Nanobody side chains against a PaaI family thioesterase

The site on this PaaI family thioesterase from Streptomyces poses a problem of mixed chemistry. Its strands and neighbouring loop display hydrophobic side chains beside polar and charged ones, so a nanobody must cover greasy surface while leaving polar groups with either water or a hydrogen-bonding partner.

Target sequence: MLPTQRHPLDDLLGIRYEEVSAGRVLASLLLSPRIHGATGTVHGGVLAALTESAASAGGTLNTGEGEAAVCADTQIHHVRPAVSGTLHVCAVPVHRGFTQQLWSAEVFDDRNRLVSCATVQLLHVARDRAAAPAH

Starting nanobody: EVQLVESGGGVVQPGGSLRLSCAASGFTLGFRSIYWYRQAAGIERELIAAILLAVQLIYVDSVKGRFTISRDNSENTMYLQMNSLRAEDTGLYYCATPAVTKDGRPGLYWGQGTLVTVSS

In silico complex, binder last:
Amino acid sequence: MLPTQRHPLDDLLGIRYEEVSAGRVLASLLLSPRIHGATGTVHGGVLAALTESAASAGGTLNTGEGEAAVCADTQIHHVRPAVSGTLHVCAVPVHRGFTQQLWSAEVFDDRNRLVSCATVQLLHVARDRAAAPAH
Amino acid sequence: EVQLVESGGGVVQPGGSLRLSCAASGFTLGFRSIYWYRQAAGIERELIAAILLAVQLIYVDSVKGRFTISRDNSENTMYLQMNSLRAEDTGLYYCATPAVTKDGRPGLYWGQGTLVTVSS
């Protein structure tokens, strides 16, 4: 990934993208104790971040020039705890509008068991290049 | 190992009804999102109906009020009830769901499609 396309939180959490397109995003997350919550399983907030990052990456490819898609709302259900191994997310758009999008994102473990499922609402916003890092 | 098999397509007169089925094997549907797409000749596959988060029903405007998506988790099967069919509903209908295969490859998985022809 080029430095100008880096997403620091994705790097911090260890999210890897396997496919990013306007119609589908596939990503993975290797689990480790540093992202566990109080119960010793992956933190639910990490799963929320994973689904939001996947949806935003794909969603931005459905925006006009000079725009990005940012998360406005996420509904997520955590249905199975996970401790170790790799989690996989598949995110797809359900609605692509002029100003908003709705994406579905599901997270699976290595045995094809559902860990979490989410819907992510994205809002189209103008990219603000004036806030880019100054040297 | 992951399979989706559509059935129930056929030839029907305008105004008629069909019920499509999509049987899943090699995995459990559960809370997964489920989708129906259709593809008319010369057009890209388009989403027409979905169940999200197991309960949220989504329909495109062209089928709203005429089509009903559902699932029966005891049968591991999803359905599309199509009523008041029109000639423009003619096309190949696919069910789809996200899954991870045995070799760890995630994706949106499809059936082979079932043909619906509405003859005028």

Numbering runs sequentially along each chain, without an antibody scheme. Each mutant is made from, and compared with, the best nanobody so far, called the template. All structures and outcomes here are model predictions that have not been checked by experiment.

1. Problem: What follows from Q56R in CDR2 together with G107W in CDR3? Solution: The pair is predicted to improve binding. Q56 only grazes target T119, whereas the longer arginine hydrogen-bonds to it. G107 scarcely reaches target R24, L26 and C90, while tryptophan lays its ring against the first two. Binder Y35 also gains packing against target S104. Either change could be responsible, and both enter the template.

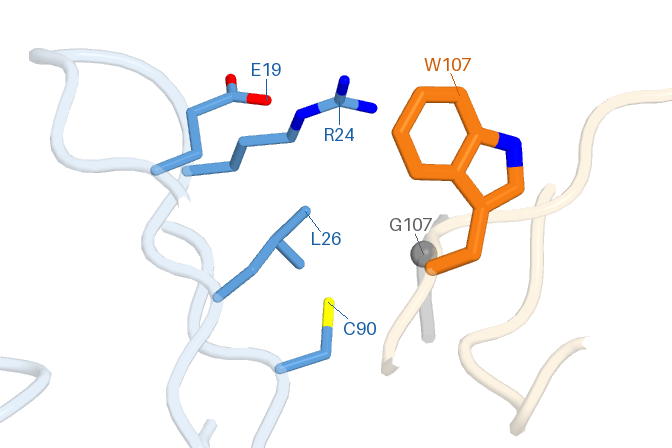
G107W is shown near target R24, L26 and C90, with the old side chain gray, the new one orange and target residues blue. Throughout, dashed lines are the polar contacts of just the one model drawn; the text counts only contacts that most of the models share.

2. Problem: How does the template respond to A99I and P106F, both in CDR3? Solution: The modelled interface deteriorates sharply. In the template, A99 brushes target F108 and N112, and P106 rests on target E18, L26 and H88. The mutant cannot be placed reliably, so its contacts are unknown. Both replacements are bulkier and may crowd the loop, which also loses proline's backbone restraint.

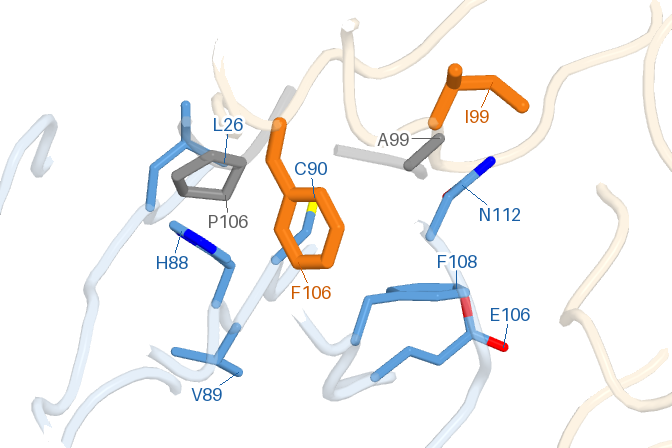
P106F and A99I are shown with target L26, H88, F108 and N112.

3. Problem: What is the effect of F31K in CDR1 with R105Y in CDR3? Solution: This mutant is predicted to impair binding severely, and it has no dependable docked structure. The old contacts are faint: F31 with target E106 and L114, and R105 with target E18 and H88. They do not explain so large a loss. The template stands.

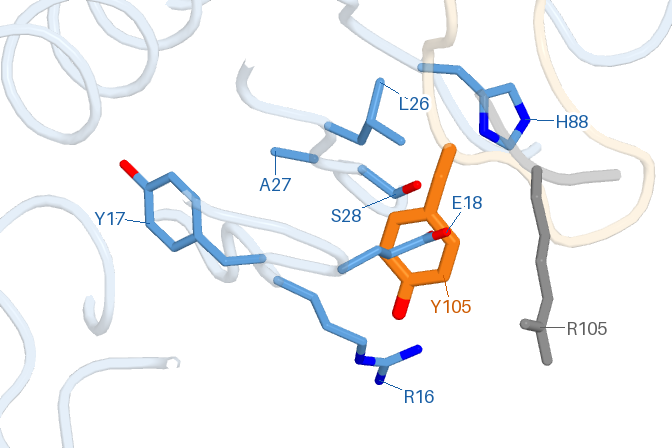
R105Y is overlaid on the template's pose near target E18, L26 and H88.

4. Problem: What happens with L53I in CDR2 and V100I in CDR3? Solution: A large deterioration of the modelled interface results. L53 sits against target Q75, H77, C117, A118 and T119. V100 fits against target H88, F108 and N112, and its backbone hydrogen-bonds to that asparagine. The mutant's position is uncertain. Both sites remain hydrophobic, so shape is the likelier cause: branching moves toward the backbone at 53, and 100 gains a carbon. Neither change is kept.

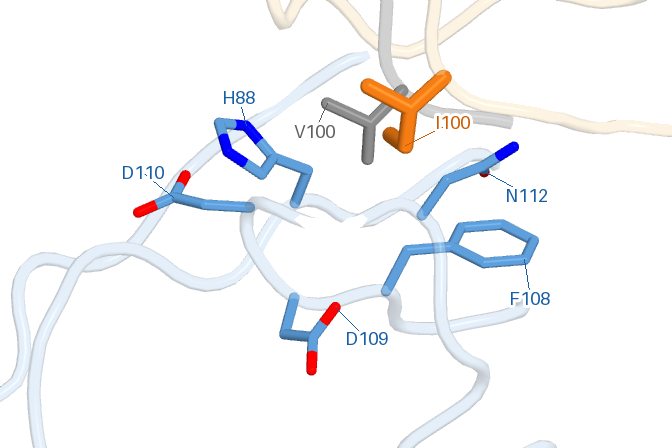
V100I is shown beside target H88, F108, D110 and N112.

5. Problem: How do L53A and P106L fare together? Solution: They are predicted to impair binding greatly, and no trustworthy complex emerges. Alanine lacks most of the side chain that L53 spreads over the target around H77 and C117. Leucine replaces the compact proline ring lying on target E18, L26 and H88. Lost packing, a disturbed loop or both could account for the result, and the template stays.

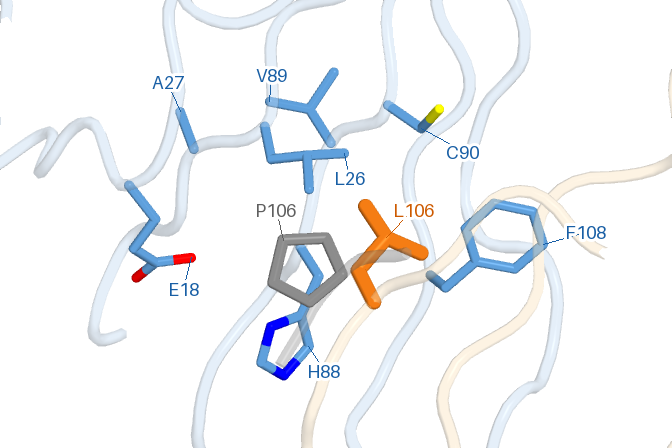
P106L is shown with target E18, L26, A27 and H88.

6. Problem: What does R56S do by itself? Solution: The modelled interface deteriorates. R56 hydrogen-bonds to target T119, while serine holds no lasting contact with the target. Serine can form hydrogen bonds too, so its likely shortcoming is reach. Arginine remains in the template.

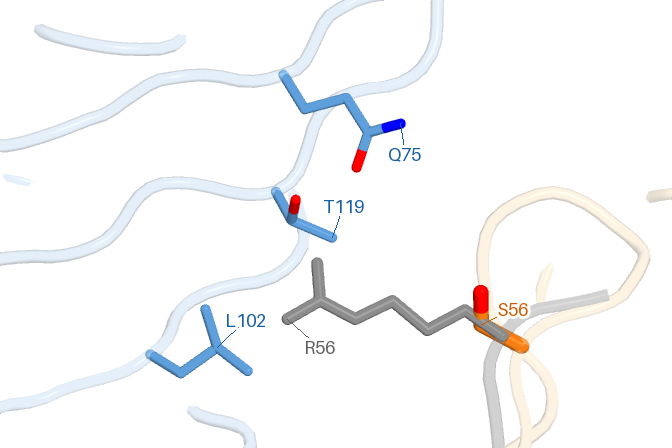
R56S is shown near target Q75, L102 and T119.

7. Problem: What comes of pairing L52K in CDR2 with W107A in CDR3? Solution: The modelled interface improves. L52 lies against target V94, S104 and T119. Lysine instead forms a salt bridge with target E106, hydrogen-bonds to target S104 and the A118 backbone, and packs against target S104 and C117. These partners plausibly offset the cost of burying its charge. A107 gives up tryptophan's packing on target R24 and L26, only skimming the latter. Elsewhere, binder R56 gains a hydrogen bond to target Q75, binder S33 loses its backbone bond to target E106, and binder L53 loses contact with target Q75 and A118. Both changes are carried forward, their separate effects unknown.

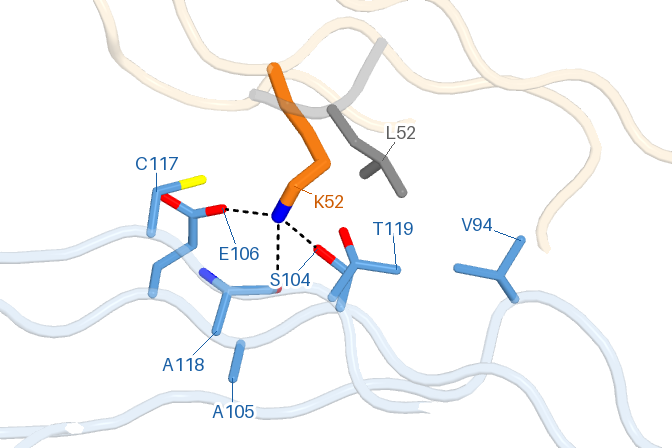
L52K is shown among target V94, S104, E106, C117 and A118.

8. Problem: What is the result of A99G alone? Solution: Removing this methyl group is predicted to improve binding. Glycine, like alanine, makes only glancing contact with target F108 and N112, but binder P106 now also rests on target A27. The benefit may be indirect, with a smaller, more flexible residue letting CDR3 settle against the strands. G99 joins the template.

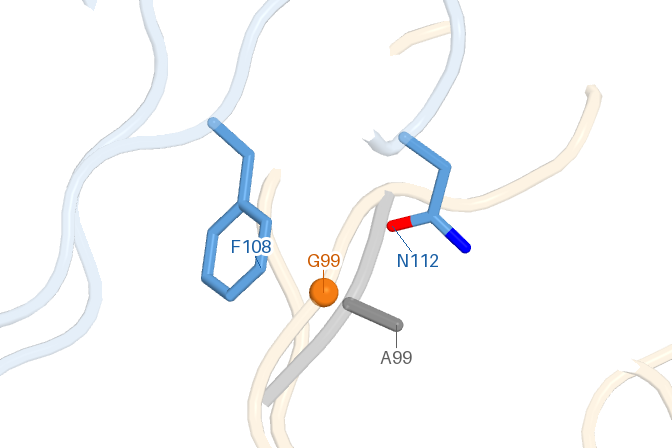
A99G is shown next to target F108 and N112.

9. Problem: How does V100L compare with the template? Solution: Its modelled interface deteriorates. Leucine keeps valine's contacts with target H88, F108 and N112 and adds D110, but the backbone hydrogen bond to target N112 disappears. Also lost are binder R32's packing on target F108, binder K52's bond to the target A118 backbone, and binder P106's contact with target A27. The longer side chain seems to shift its neighbours, and valine stays.

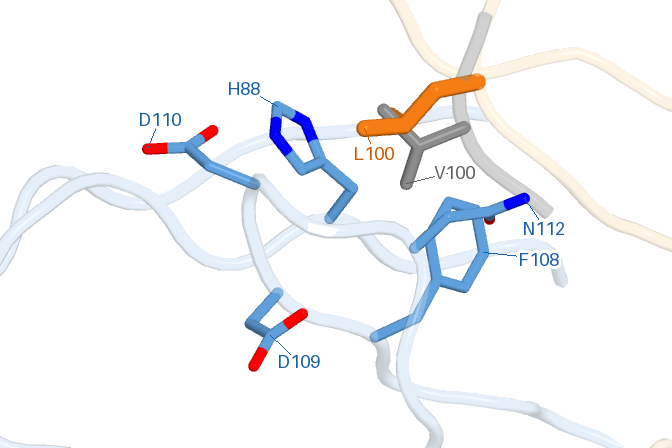
V100L is shown with target H88, F108, D110 and N112.

10. Problem: And what of V100I on its own? Solution: It too is predicted to impair binding. Isoleucine preserves the backbone bond to target N112 and the packing on target H88 and N112, but trades target F108 for D110. Binder P106 again loses target A27. Keeping the hydrogen bond is evidently not enough, which suggests a space sized for the template's valine.

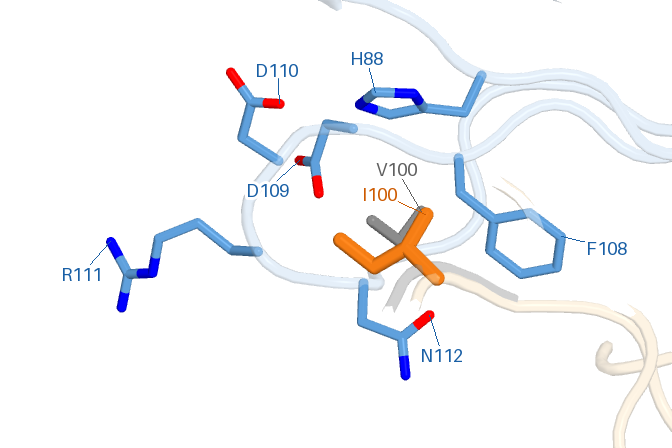
V100I is shown near target H88, F108, D110 and N112.

11. Problem: What happens when G99E accompanies V100I? Solution: The modelled interface deteriorates drastically, leaving no reliable arrangement to inspect. In the template, G99 lies lightly against target F108 and N112, which V100 also contacts. Because V100I alone does less harm to the same template, glutamate probably adds damage through bulk, charge or lost backbone freedom. Both changes are dropped.

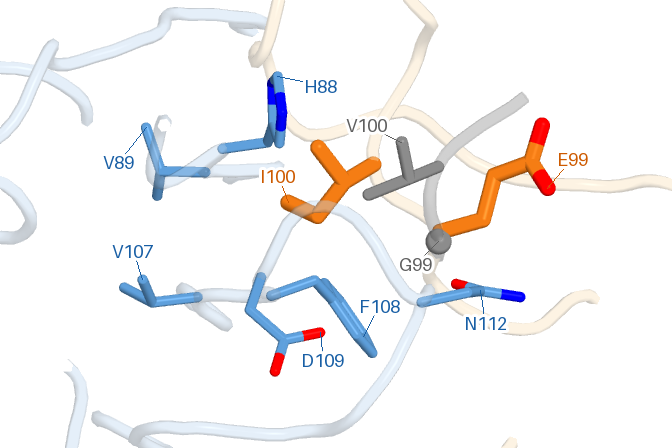
V100I and G99E are overlaid on the template's pose near target H88, F108 and N112.

12. Problem: What do K52L in CDR2 and G104Q in CDR3 do together? Solution: They are predicted to improve binding. Leucine surrenders lysine's salt bridge to target E106 and its hydrogen bonds, returning to target V94 and T119. G104 barely meets target H88, whereas glutamine packs against target D110. Binder R32 gains a hydrogen bond to target N112 and binder S33 recovers its backbone bond to target E106, while binder R56 loses its bond to target Q75. Both changes enter the template. Since position 52 changes with a partner in each direction, these mutants do not rank leucine against lysine.

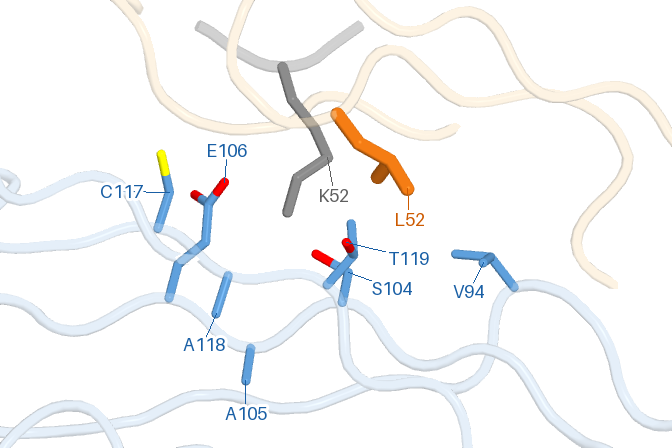
K52L is shown among target V94, S104, E106 and T119.

13. Problem: How does the mutant with R56L and, in CDR3, L108F perform? Solution: The modelled interface deteriorates. R56 now only brushes target L102 and T119, and leucine retains just the faint T119 contact. L108 packs against target R24 and C90, while phenylalanine shifts to C90 and V92. Binder P106 loses target A27. The larger ring may displace CDR3, though losing arginine's long polar side chain could also matter. The template is retained.

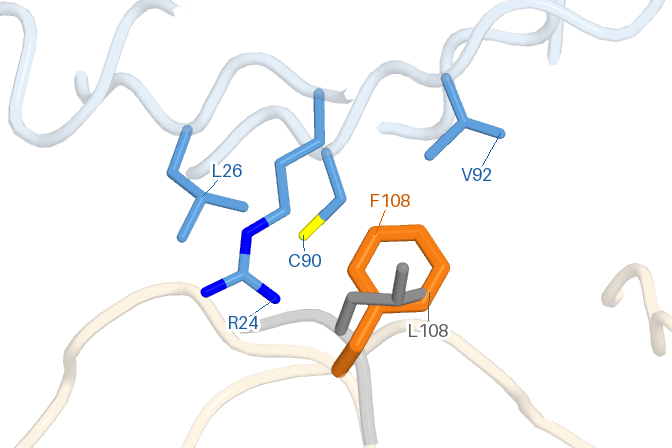
L108F is shown with target R24, L26, C90 and V92.

14. Problem: What is the effect of S33L in CDR1 with R105K? Solution: The pair is predicted to impair binding heavily. S33 hydrogen-bonds to target E106 through both backbone and side chain, whereas leucine merely presses against that glutamate. R105 forms a salt bridge with target E18 in this template, but lysine only grazes target E18 and H88. A new hydrogen bond from binder Y35 to target E106 and packing of binder I58 on target V94 do not compensate. Covering a carboxylate with hydrocarbon is a plausible cost, though it is not isolated here. Neither change is adopted.

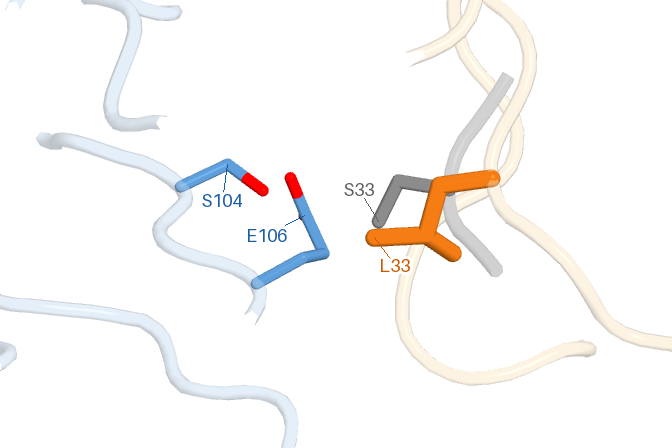
S33L is shown beside target S104 and E106.

15. Problem: What follows from R105S with L108I? Solution: Predicted binding is essentially unchanged. Serine loses the salt bridge to target E18 and only skims target H88. Isoleucine packs against target V92 in place of R24 and C90. Unless the two effects cancel, the salt bridge contributes little, which would point to S33L as the main liability in the previous mutant. The template stays as it is.

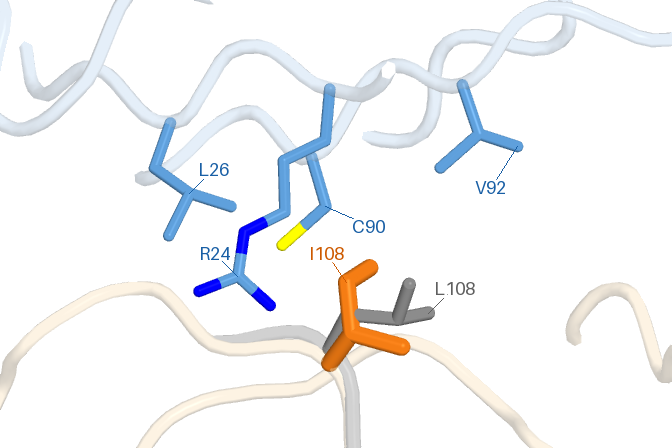
L108I is shown near target R24, L26, C90 and V92.

The best design overall is mutant 12, which differs from the start by Q56R, A99G, G104Q and G107A. It is predicted to bind far better than the starting nanobody, and its interface is modelled with confidence.

Final nanobody: EVQLVESGGGVVQPGGSLRLSCAASGFTLGFRSIYWYRQAAGIERELIAAILLAVRLIYVDSVKGRFTISRDNSENTMYLQMNSLRAEDTGLYYCATPGVTKDQRPALYWGQGTLVTVSS

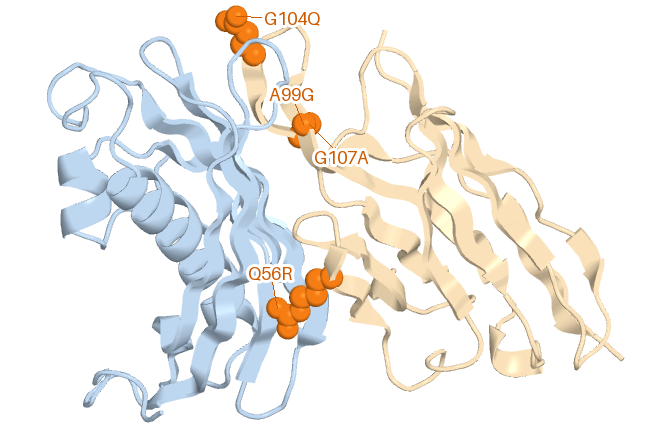
The final complex is shown with the target pale blue, the binder pale orange and the side chains that differ from the start as orange spheres.

For this target, the predictions favor closely fitted hydrophobic packing around a few polar anchors. In CDR1, R32 engages target F108 and N112, the small polar S33 bonds to target E106, and Y35 bonds to target S104. Binder L47 and L52 cover target V94, and binder L53 spans the patch around target H77 and C117. Position 52 also accommodates lysine, which finds polar partners, and at 56 the long arginine is preferred to serine.

In CDR3, the predictions favor compact residues: P98 against target C90, E106 and F108, glycine at 99, valine at 100 against target H88, F108 and N112, and P106 over target L26 and A27. Binder Q104 and L108 add packing, while the charge at 105 appears dispensable. The models argue against enlarging 99 or 100. Less certainly, because the evidence comes from paired changes, they also disfavor bulk at 106, trimming or reshaping L53, a hydrophobic residue at 33, and the combinations F31K with R105Y and R56L with L108F.